# An antibody Fv against a Microbacteriaceae NTF2 family protein

The target is a nuclear transport factor 2 (NTF2) family protein from Microbacteriaceae, and the sequence used may be a single domain of it.

Target sequence: MIQANIAVDNSAVEGERVDVSLNNVVFEMVTSTTSVVAAEPTLFRYFENEGVVWGDYTGDTVIEGRFSGIREGDTLHMSYNHRSKNGNLVHGNDTTIVSRQADGLLRLTEFYVGANGEPQLSVCREVAAK

The site is a surface of strands bearing the target's Ile97, Phe111, Pro119, Leu121 and Val123, with charges at Arg107 and Glu118. Loops around Gly15 and Thr33 border it. The binder is an antibody Fv, numbered sequentially along each chain.

Starting design: VH: EVQLVESGGGLVKPGGSLKLSCAASGFRLLLYPMSWVRQSPEKRLEWVATIVIALDKTYYPDSVKGRFTISRDNAKNTLYLQMSSLRSDDTAIYYCTRDLEEGRAFDYWGQGTILTVSS VL: DIVVTQSPKFMSTSAGDRVSITCKARQDISNKLNWYQQKPGQSPKLLIYRASNRHTGVPDRFTGSGSGTDFTLTISSVQSEDVADYFCQQDYTTPLTFGAGTKLELK

Predicted complex (target, then binder):
């Protein structure tokens, strides 16, 4: 008689494809390669309509930020601008990959190249309702 | 479960070429910077390539730049290392690695595949 | 290239002892220093990232400390399963570089 062995890890691939709209979804930054995430993490309010993504962000060092871009499947091609607490104006671009975490909430992985040419990334998680 | 399985190692003469493969499961390659790290017979570890698929960017140390090319097949969730102009000091165990999200530490390693370059 | 230098290269100790391995960077690398354990016949495993954060599943007896140029991995009570080579690695800038390793043995 063969004992049924339940695998600790299932066959699911981390970062499963995501069909869901980002419209009215709030994300918070949880990790970054460049810094320790602050007590008041950056929050992103996302909107989406027919492949166009936009929104605003604030928190950490960001007083007021805006972003916009185009969605191709799970990939977002984004431009962002913000004013920092020190008064500086920041502009950049990133490629963001949308995925789903094991708990069913959405995850964003934002990839960009830093000023020194080094690859950088940050991770944001969907802020759950309730 | 995250797994990385390297293959394609073997015996090659100096000047030769070889392509290594790394089959990944449990995650999508697109979501993480992926690297190759080698370990010499003297057990010294050396980073030899990184790809950031989302940015279409690759990085190499001077020791292999121009001779090694990191690439991937997203449909097969497989990472590659094409090596050419091989030299005896390229002899090593080659590991496929995944970068940690919180930096460039290597949080998963395959079992490695052995390349021997000998005349 | 940022050279990181480990010491000692070899350490023989008794079970239950407290041991420390140091890694010195040639320049300030902030907290961008990682530690790996490699047991005989196995691939390296990540122990500590960002100088002091234990990776998932790493026992509490492993502690990382330091910043800037001087970093330490401490094993508070060495167990027989801790016999391994230990490597530090900086990720402040490319090329990513490793220390030469420290071999830990019991008696």
């Amino acid at each position: 008689m063969i004992q049924a062995n339940i695998a600790v890890d299932n066959s699911a691939v981390e970062g499963e494809r995501v069909d869901v709209s980002l419209n009215n979804v709030v994300f918070e930054m949880v990790t970054s390669t460049t810094s320790v995430v602050a007590a008041e993490p950056t929050l992103f309010r996302y909107f989406e309509n027919e492949g166009v993504v936009w929104g605003d962000y604030t928190g950490d060092t960001v007083i007021e930020g805006r972003f916009s871009g185009i969605r191709e499947g799970d990939t977002l091609h984004m431009s962002y601008n913000h004013r920092s607490k020190n008064g500086n104006l920041v502009h950049g671009n990133d490629t963001t990959i949308v995925s789903r975490q094991a708990d069913g909430l959405l995850r964003l992985t934002e990839f960009y190249v830093g000023a020194n040419g080094e690859p950088q990334l940050s991770v944001c998680r969907e802020v759950a309702a309730k | 479960e995250v797994q990385l399985v390297e293959s394609g190692g073997g015996l090659v003469k100096p000047g030769g070429s070889l392509k290594l493969s790394c089959a990944a499961s449990g995650f999508r390659l697109l979501l993480y910077p992926m690297s190759w790290v080698r370990q010499s017979p003297e057990k010294r570890l050396e980073w030899v390539a990184t790809i950031v698929i989302a940015l279409d960017k690759t990085y190499y140390p001077d020791s292999v730049k121009g001779r090694f090319t990191i690439s991937r097949d997203n449909a097969k969730n497989t990472l590659y290392l094409q090596m050419s102009s091989l030299r005896s000091d390229d002899t090593a165990i080659y590991y496929c690695t995944r970068d940690l999200e919180e930096g460039r530490a290597f949080d998963y390693w395959g079992q490695g595949t052995i390349l021997t370059v000998s005349s | 290239d940022i050279v990181v230098t480990q010491s000692p290269k070899f350490m023989s100790t008794s079970a239950g002892d407290r041991v420390s391995i140091t890694c010195k960077a040639r320049q300030d690398i902030s907290n961008k220093l990682n530690w790996y354990q490699q047991k005989p016949g196995q691939s390296p495993k990540l122990l500590i990232y960002r100088a002091s954060n234990r990776h998932t599943g790493v026992p509490d007896r492993f502690t990382g400390s330091g910043s800037g140029t001087d970093f330490t991995l401490t094993i508070s009570s060495v167990q027989s399963e801790d016999v391994a080579d230990y490597f530090c690695q900086q990720d402040y800038t490319t090329p990513l570089t490793f220390g030469a390793g420290t071999k830990l043995e019991l008696k």

All structures here are computed, and so is every verdict on whether a substitution helps, harms or leaves binding alone. Each round starts from the best design so far and is compared with it. Residues labelled heavy-chain or light-chain belong to the antibody, and their partners belong to the target.

## CDR-H1 and the strand surface

Round 1 changes heavy-chain Tyr32 to Met and heavy-chain Gly103 to Ser, giving a better predicted binder. Tyr32 donates a hydrogen bond to the target's Glu14, whereas Met only grazes Phe111. Position 103 brushes Thr33 both before and after. Heavy-chain Glu101 also ceases to lie near Glu14, so relief of repulsion between the two acids may outweigh the lost bond. Neither substitution can be credited alone, and both are carried forward.

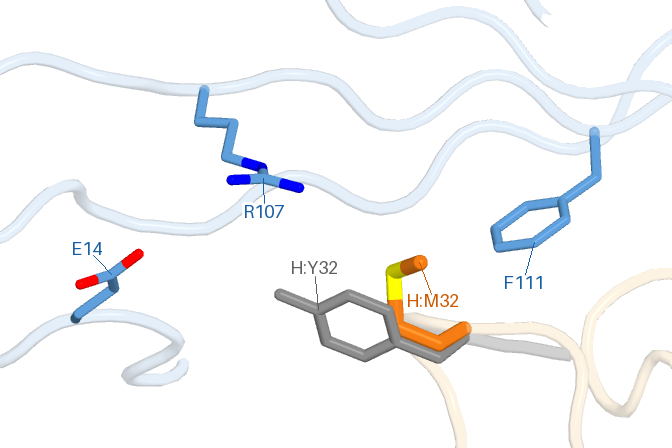
Heavy-chain Tyr32 to Met near target Glu14, Arg107 and Phe111, with the old side chain gray, the new one orange and target residues blue. The close-ups each come from a single predicted structure, whose polar contacts are dashed; the text counts only contacts that most of the models share.

In round 2, heavy-chain Leu31 to Tyr and heavy-chain Pro33 to Trp make a far poorer predicted binder. Tyr keeps the leucine's contacts with Ile97 and Ser99 and adds Ala12. Trp keeps the proline's contacts with Phe111 and Leu121 and adds Pro119 and Gln120. The antibody shifts on the target, however, which suggests that the two large rings do not fit together in the original arrangement. The pair is dropped.

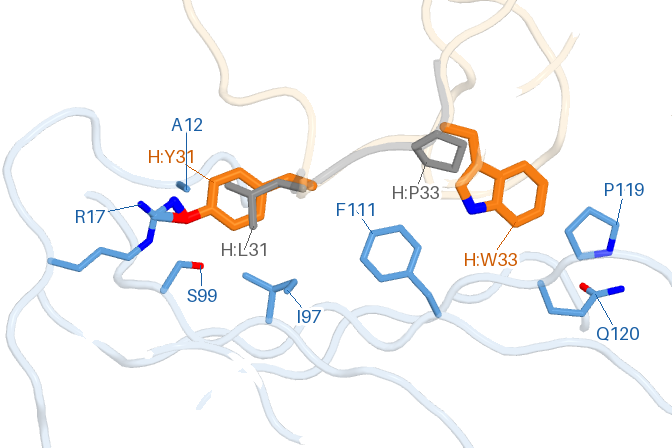
Heavy-chain Leu31 to Tyr and Pro33 to Trp, with target residues including Ile97, Ser99, Phe111 and Pro119.

Round 3 tries heavy-chain Leu31 to Glu alone, and the result is a much poorer predicted binder, with no reliable placement on the target. Leu31 rests on Ile97 and Ser99. A carboxylate there would probably give up water without finding a compensating charge, so Leu stays.

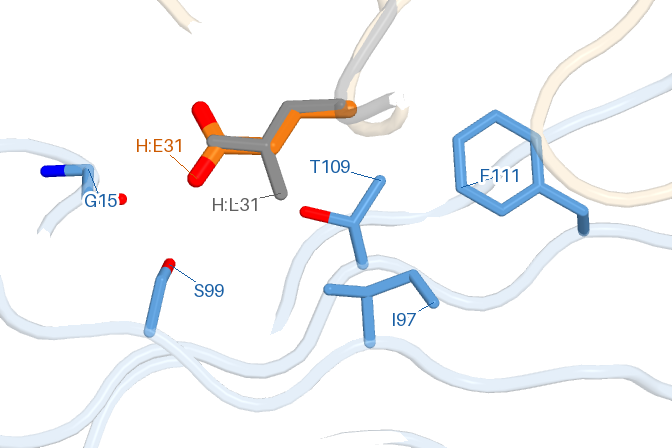
Heavy-chain Leu31 to Glu, overlaid on the earlier design's pose, near target Ile97, Ser99 and Phe111.

## CDR-H2 and the target's Phe111

Heavy-chain Ala54 to Pro and heavy-chain Ser103 back to Gly, in round 4, yield a far poorer predicted binder whose pose is uncertain. The alanine's methyl group sits against Ile97 and Phe111, while Ser103 only skims Thr33. Proline could crowd that snug spot or distort the loop backbone, though its effect cannot be separated from the reversal at 103. Neither is kept.

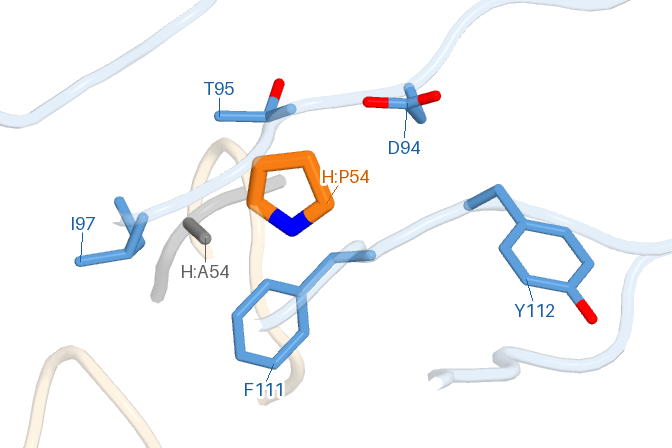
Heavy-chain Ala54 to Pro, overlaid on the earlier design's pose, near target Thr95, Ile97 and Phe111.

Round 5 pairs heavy-chain Val52 to Ala with light-chain Thr93 to Pro, and this is a much poorer predicted binder that finds no dependable pose. Val52 lies against Phe111 and Pro119, and Thr93 hydrogen-bonds to Glu118. Ala offers less nonpolar surface and Pro has no hydroxyl, so either loss could matter. Both are discarded.

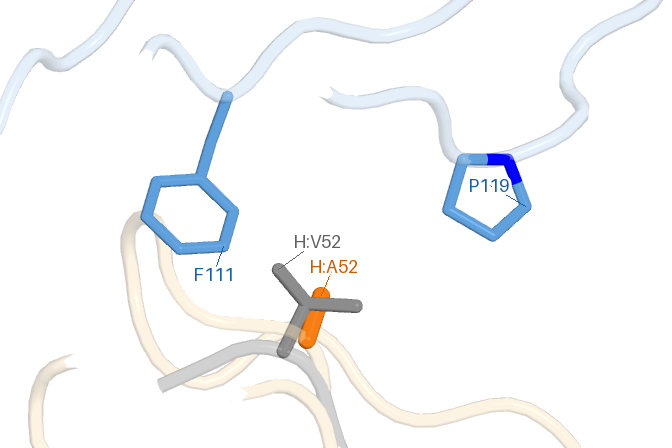
Heavy-chain Val52 to Ala, overlaid on the earlier design's pose, beside target Phe111 and Pro119.

## The target's Arg107 and Ile97

With heavy-chain Glu101 to Tyr and light-chain Asn31 to Arg, round 6 produces a poorer predicted binder. Glu101, in CDR-H3, forms a salt bridge with Arg107 and leans on Val123. Tyr touches Val8, Asn10, Leu121 and Val123 and hydrogen-bonds to Arg107, but the pose moves. Light-chain position 31 has no lasting target contact in either form. The wider packing may not repay the loss of a charged partner for Arg107, and the pair is set aside.

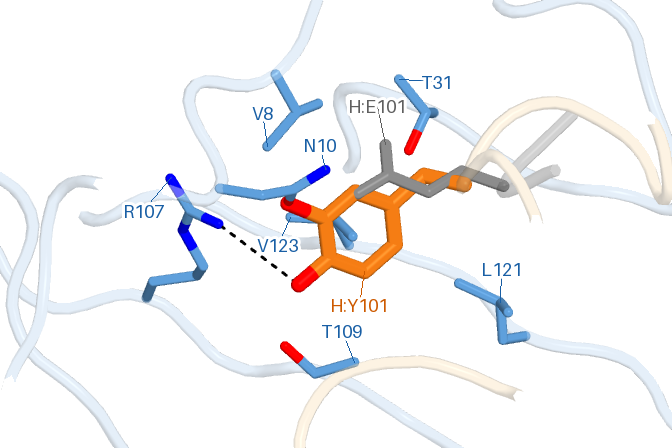
Heavy-chain Glu101 to Tyr, with target residues including Val8, Asn10, Arg107, Leu121 and Val123.

Round 7 changes heavy-chain Leu30 to Trp, which makes a far poorer predicted binder that cannot be placed with confidence. Leu30, in CDR-H1, meets Ile97 in a simple aliphatic contact. The indole is probably too bulky for that space, and Leu is retained.

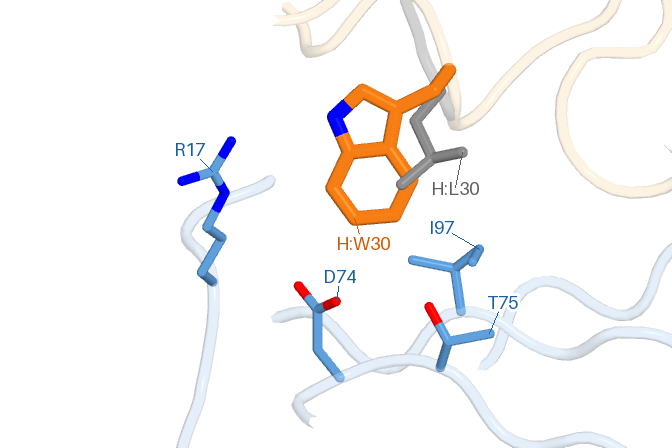
Heavy-chain Leu30 to Trp, overlaid on the earlier design's pose, near target Arg17, Asp74 and Ile97.

In round 8, heavy-chain Leu30 to Ile and light-chain Asn31 to Asp give about as good a predicted binder as the best design so far. Ile rests on Ile97 just as Leu does, consistent with this spot accepting an aliphatic side chain of the same size. Asp31 makes no stable target contact. Light-chain Arg50 gains a hydrogen bond to the Ser35 backbone without evident benefit, and neither substitution is adopted.

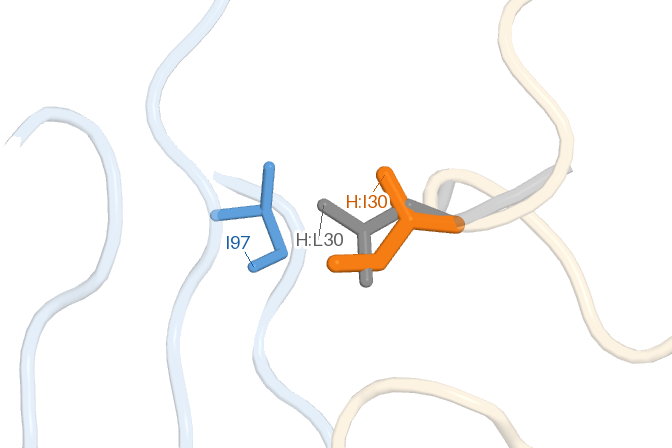
Heavy-chain Leu30 to Ile against target Ile97.

## The edges at the target's Gly15 and Glu118

Round 9 combines heavy-chain Arg28 to Tyr with light-chain Thr94 to His, and the variant is a far poorer predicted binder with no trustworthy pose. Arg28 lies against Gly15. Thr94 packs against Glu118 and hydrogen-bonds to it through both backbone and side chain, an arrangement that a bulkier imidazole may not reproduce. Two separate anchors change at once, so the cause is unresolved, and both original residues stay.

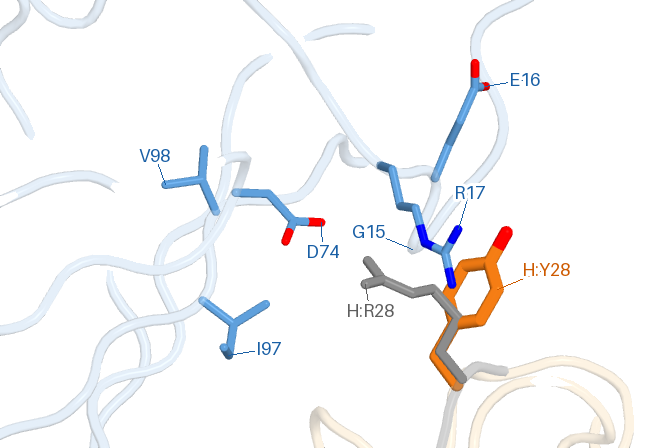
Heavy-chain Arg28 to Tyr, overlaid on the earlier design's pose, near target Gly15, Glu16, Arg17 and Asp74.

Heavy-chain Arg28 to Gln, alone in round 10, is a much poorer predicted binder, again without a reliable pose. The contact with Gly15 hardly explains so large an effect. In the starting design, though, Arg28 also bonds to the Gly15 backbone and forms a salt bridge with Asp74. Its reach and positive charge, which neither Gln nor Tyr supplies, may suit this acidic edge. Arg is kept.

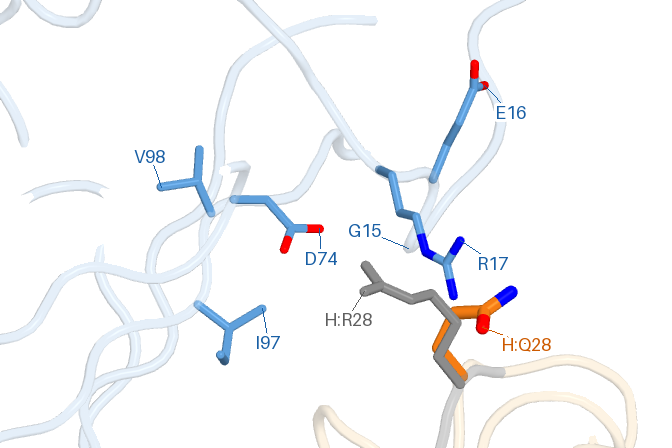
Heavy-chain Arg28 to Gln, overlaid on the earlier design's pose, near target Gly15, Glu16, Arg17 and Asp74.

Round 11 changes heavy-chain Glu101 to Leu and light-chain Thr93 to Ile, leaving a poorer predicted binder. Leu touches Val8, Asn10, Leu121 and Val123 but cannot form the salt bridge to Arg107. Ile touches Glu118 but loses the threonine's hydrogen bond. Heavy-chain Glu102 also picks up Val8. As in round 6, extra packing seems a poor trade for polar partnerships, although the two losses are not separated. The pair is dropped.

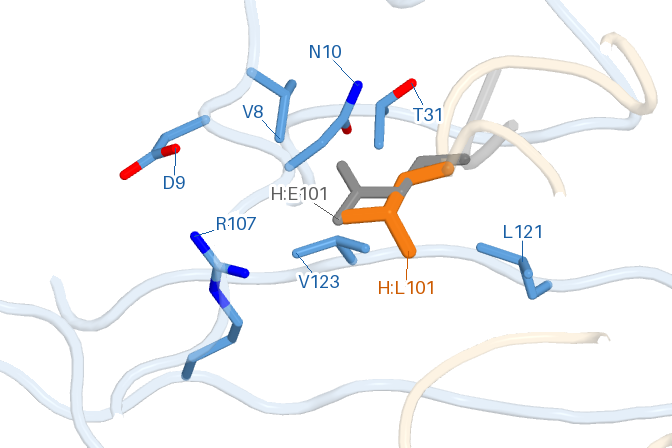
Heavy-chain Glu101 to Leu, with target residues including Val8, Asn10, Arg107, Leu121 and Val123.

## The patch around the target's Phe111 and Leu121

In round 12, heavy-chain Leu55 to Phe and light-chain Tyr92 to Gly make a far poorer predicted binder, with no convincing placement. Leu55 fits against Phe111 and Tyr112, where a rigid ring might not settle. Tyr92 only brushes Asn116 and Glu118, but Gly could loosen the CDR-L3 loop that holds Glu118. Either could be responsible, and neither is kept.

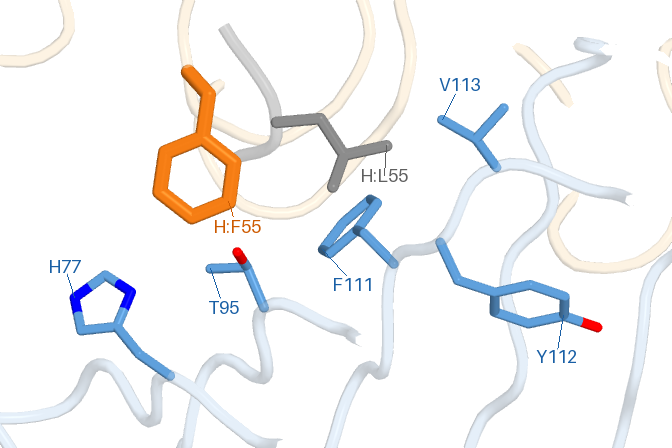
Heavy-chain Leu55 to Phe, overlaid on the earlier design's pose, near target Phe111, Tyr112 and Val113.

Round 13 tries heavy-chain Pro33 to Leu alone, and it is a better predicted binder. Pro touches Phe111 and Leu121. Leu keeps Phe111, while heavy-chain Glu101 now packs against Leu121. A flexible aliphatic side chain may fit this nonpolar patch more closely, without the bulk of the Trp in round 2. Leu33 is carried forward.

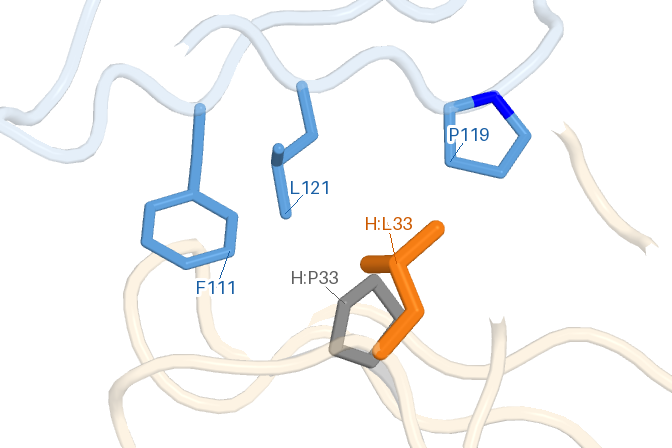
Heavy-chain Pro33 to Leu beside target Phe111, Pro119 and Leu121.

Heavy-chain Met32 to Arg and heavy-chain Leu100 to Ser, in round 14, give a better predicted binder. Arg grazes Phe111 and Leu121 much as Met does. Leu100 has no persistent target contact, and Ser just reaches Thr33. Heavy-chain Leu33 gains a contact with Pro119, hinting at a small adjustment of the loops, but the direct contacts explain little. Both substitutions are kept, with neither credited individually.

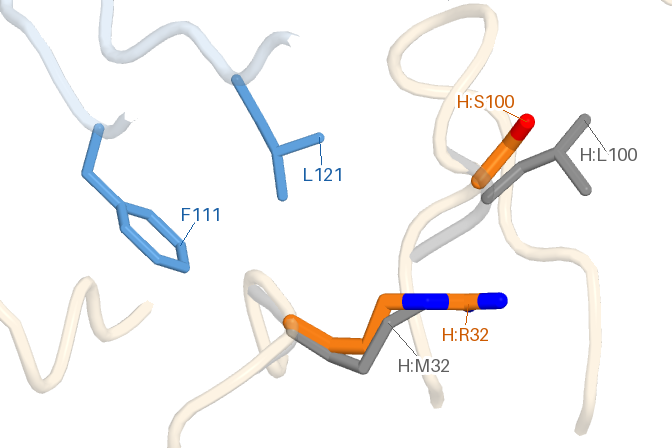
Heavy-chain Met32 to Arg and Leu100 to Ser, with target Phe111 and Leu121.

## The whole interface

The round 14 design is the best overall. It is a far better predicted binder than the start, with a confidently modelled interface, and differs by heavy-chain Tyr32 to Arg, Pro33 to Leu, Leu100 to Ser and Gly103 to Ser.

Final design: VH: EVQLVESGGGLVKPGGSLKLSCAASGFRLLLRLMSWVRQSPEKRLEWVATIVIALDKTYYPDSVKGRFTISRDNAKNTLYLQMSSLRSDDTAIYYCTRDSEESRAFDYWGQGTILTVSS VL: DIVVTQSPKFMSTSAGDRVSITCKARQDISNKLNWYQQKPGQSPKLLIYRASNRHTGVPDRFTGSGSGTDFTLTISSVQSEDVADYFCQQDYTTPLTFGAGTKLELK

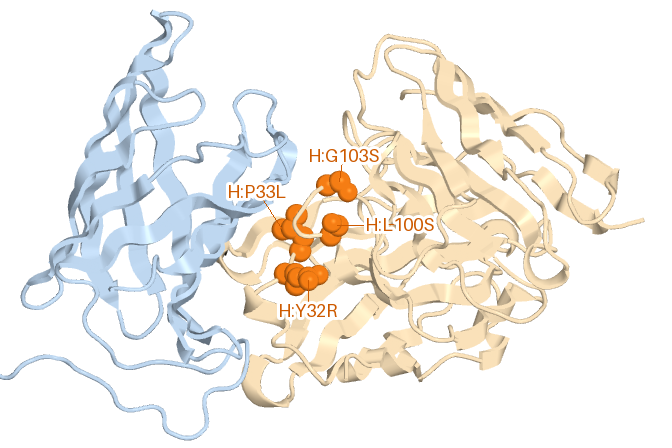
The whole final complex, with the target pale blue, the binder pale orange and side chains that differ from the start as orange spheres.

The predictions favor small to medium aliphatic side chains over the target's Ile97, Phe111, Pro119 and Leu121. Heavy-chain Leu30, Leu31, Leu33, Val52, Ala54 and Leu55 supply them, with Leu preferred to Pro at 33 and Ile apparently acceptable at 30.

Around this core, they favor keeping heavy-chain Arg28 at the Gly15 loop, heavy-chain Glu101 opposite Arg107, and the hydroxyls of light-chain Thr93 and Thr94 at Glu118. Only Arg28 among these is tested alone. Heavy-chain positions 32, 100 and 103 touch the target lightly and leave room for change.

The predictions argue against large aromatic rings or an acid in the nonpolar core, and against giving up a salt bridge or hydrogen bond for broader packing.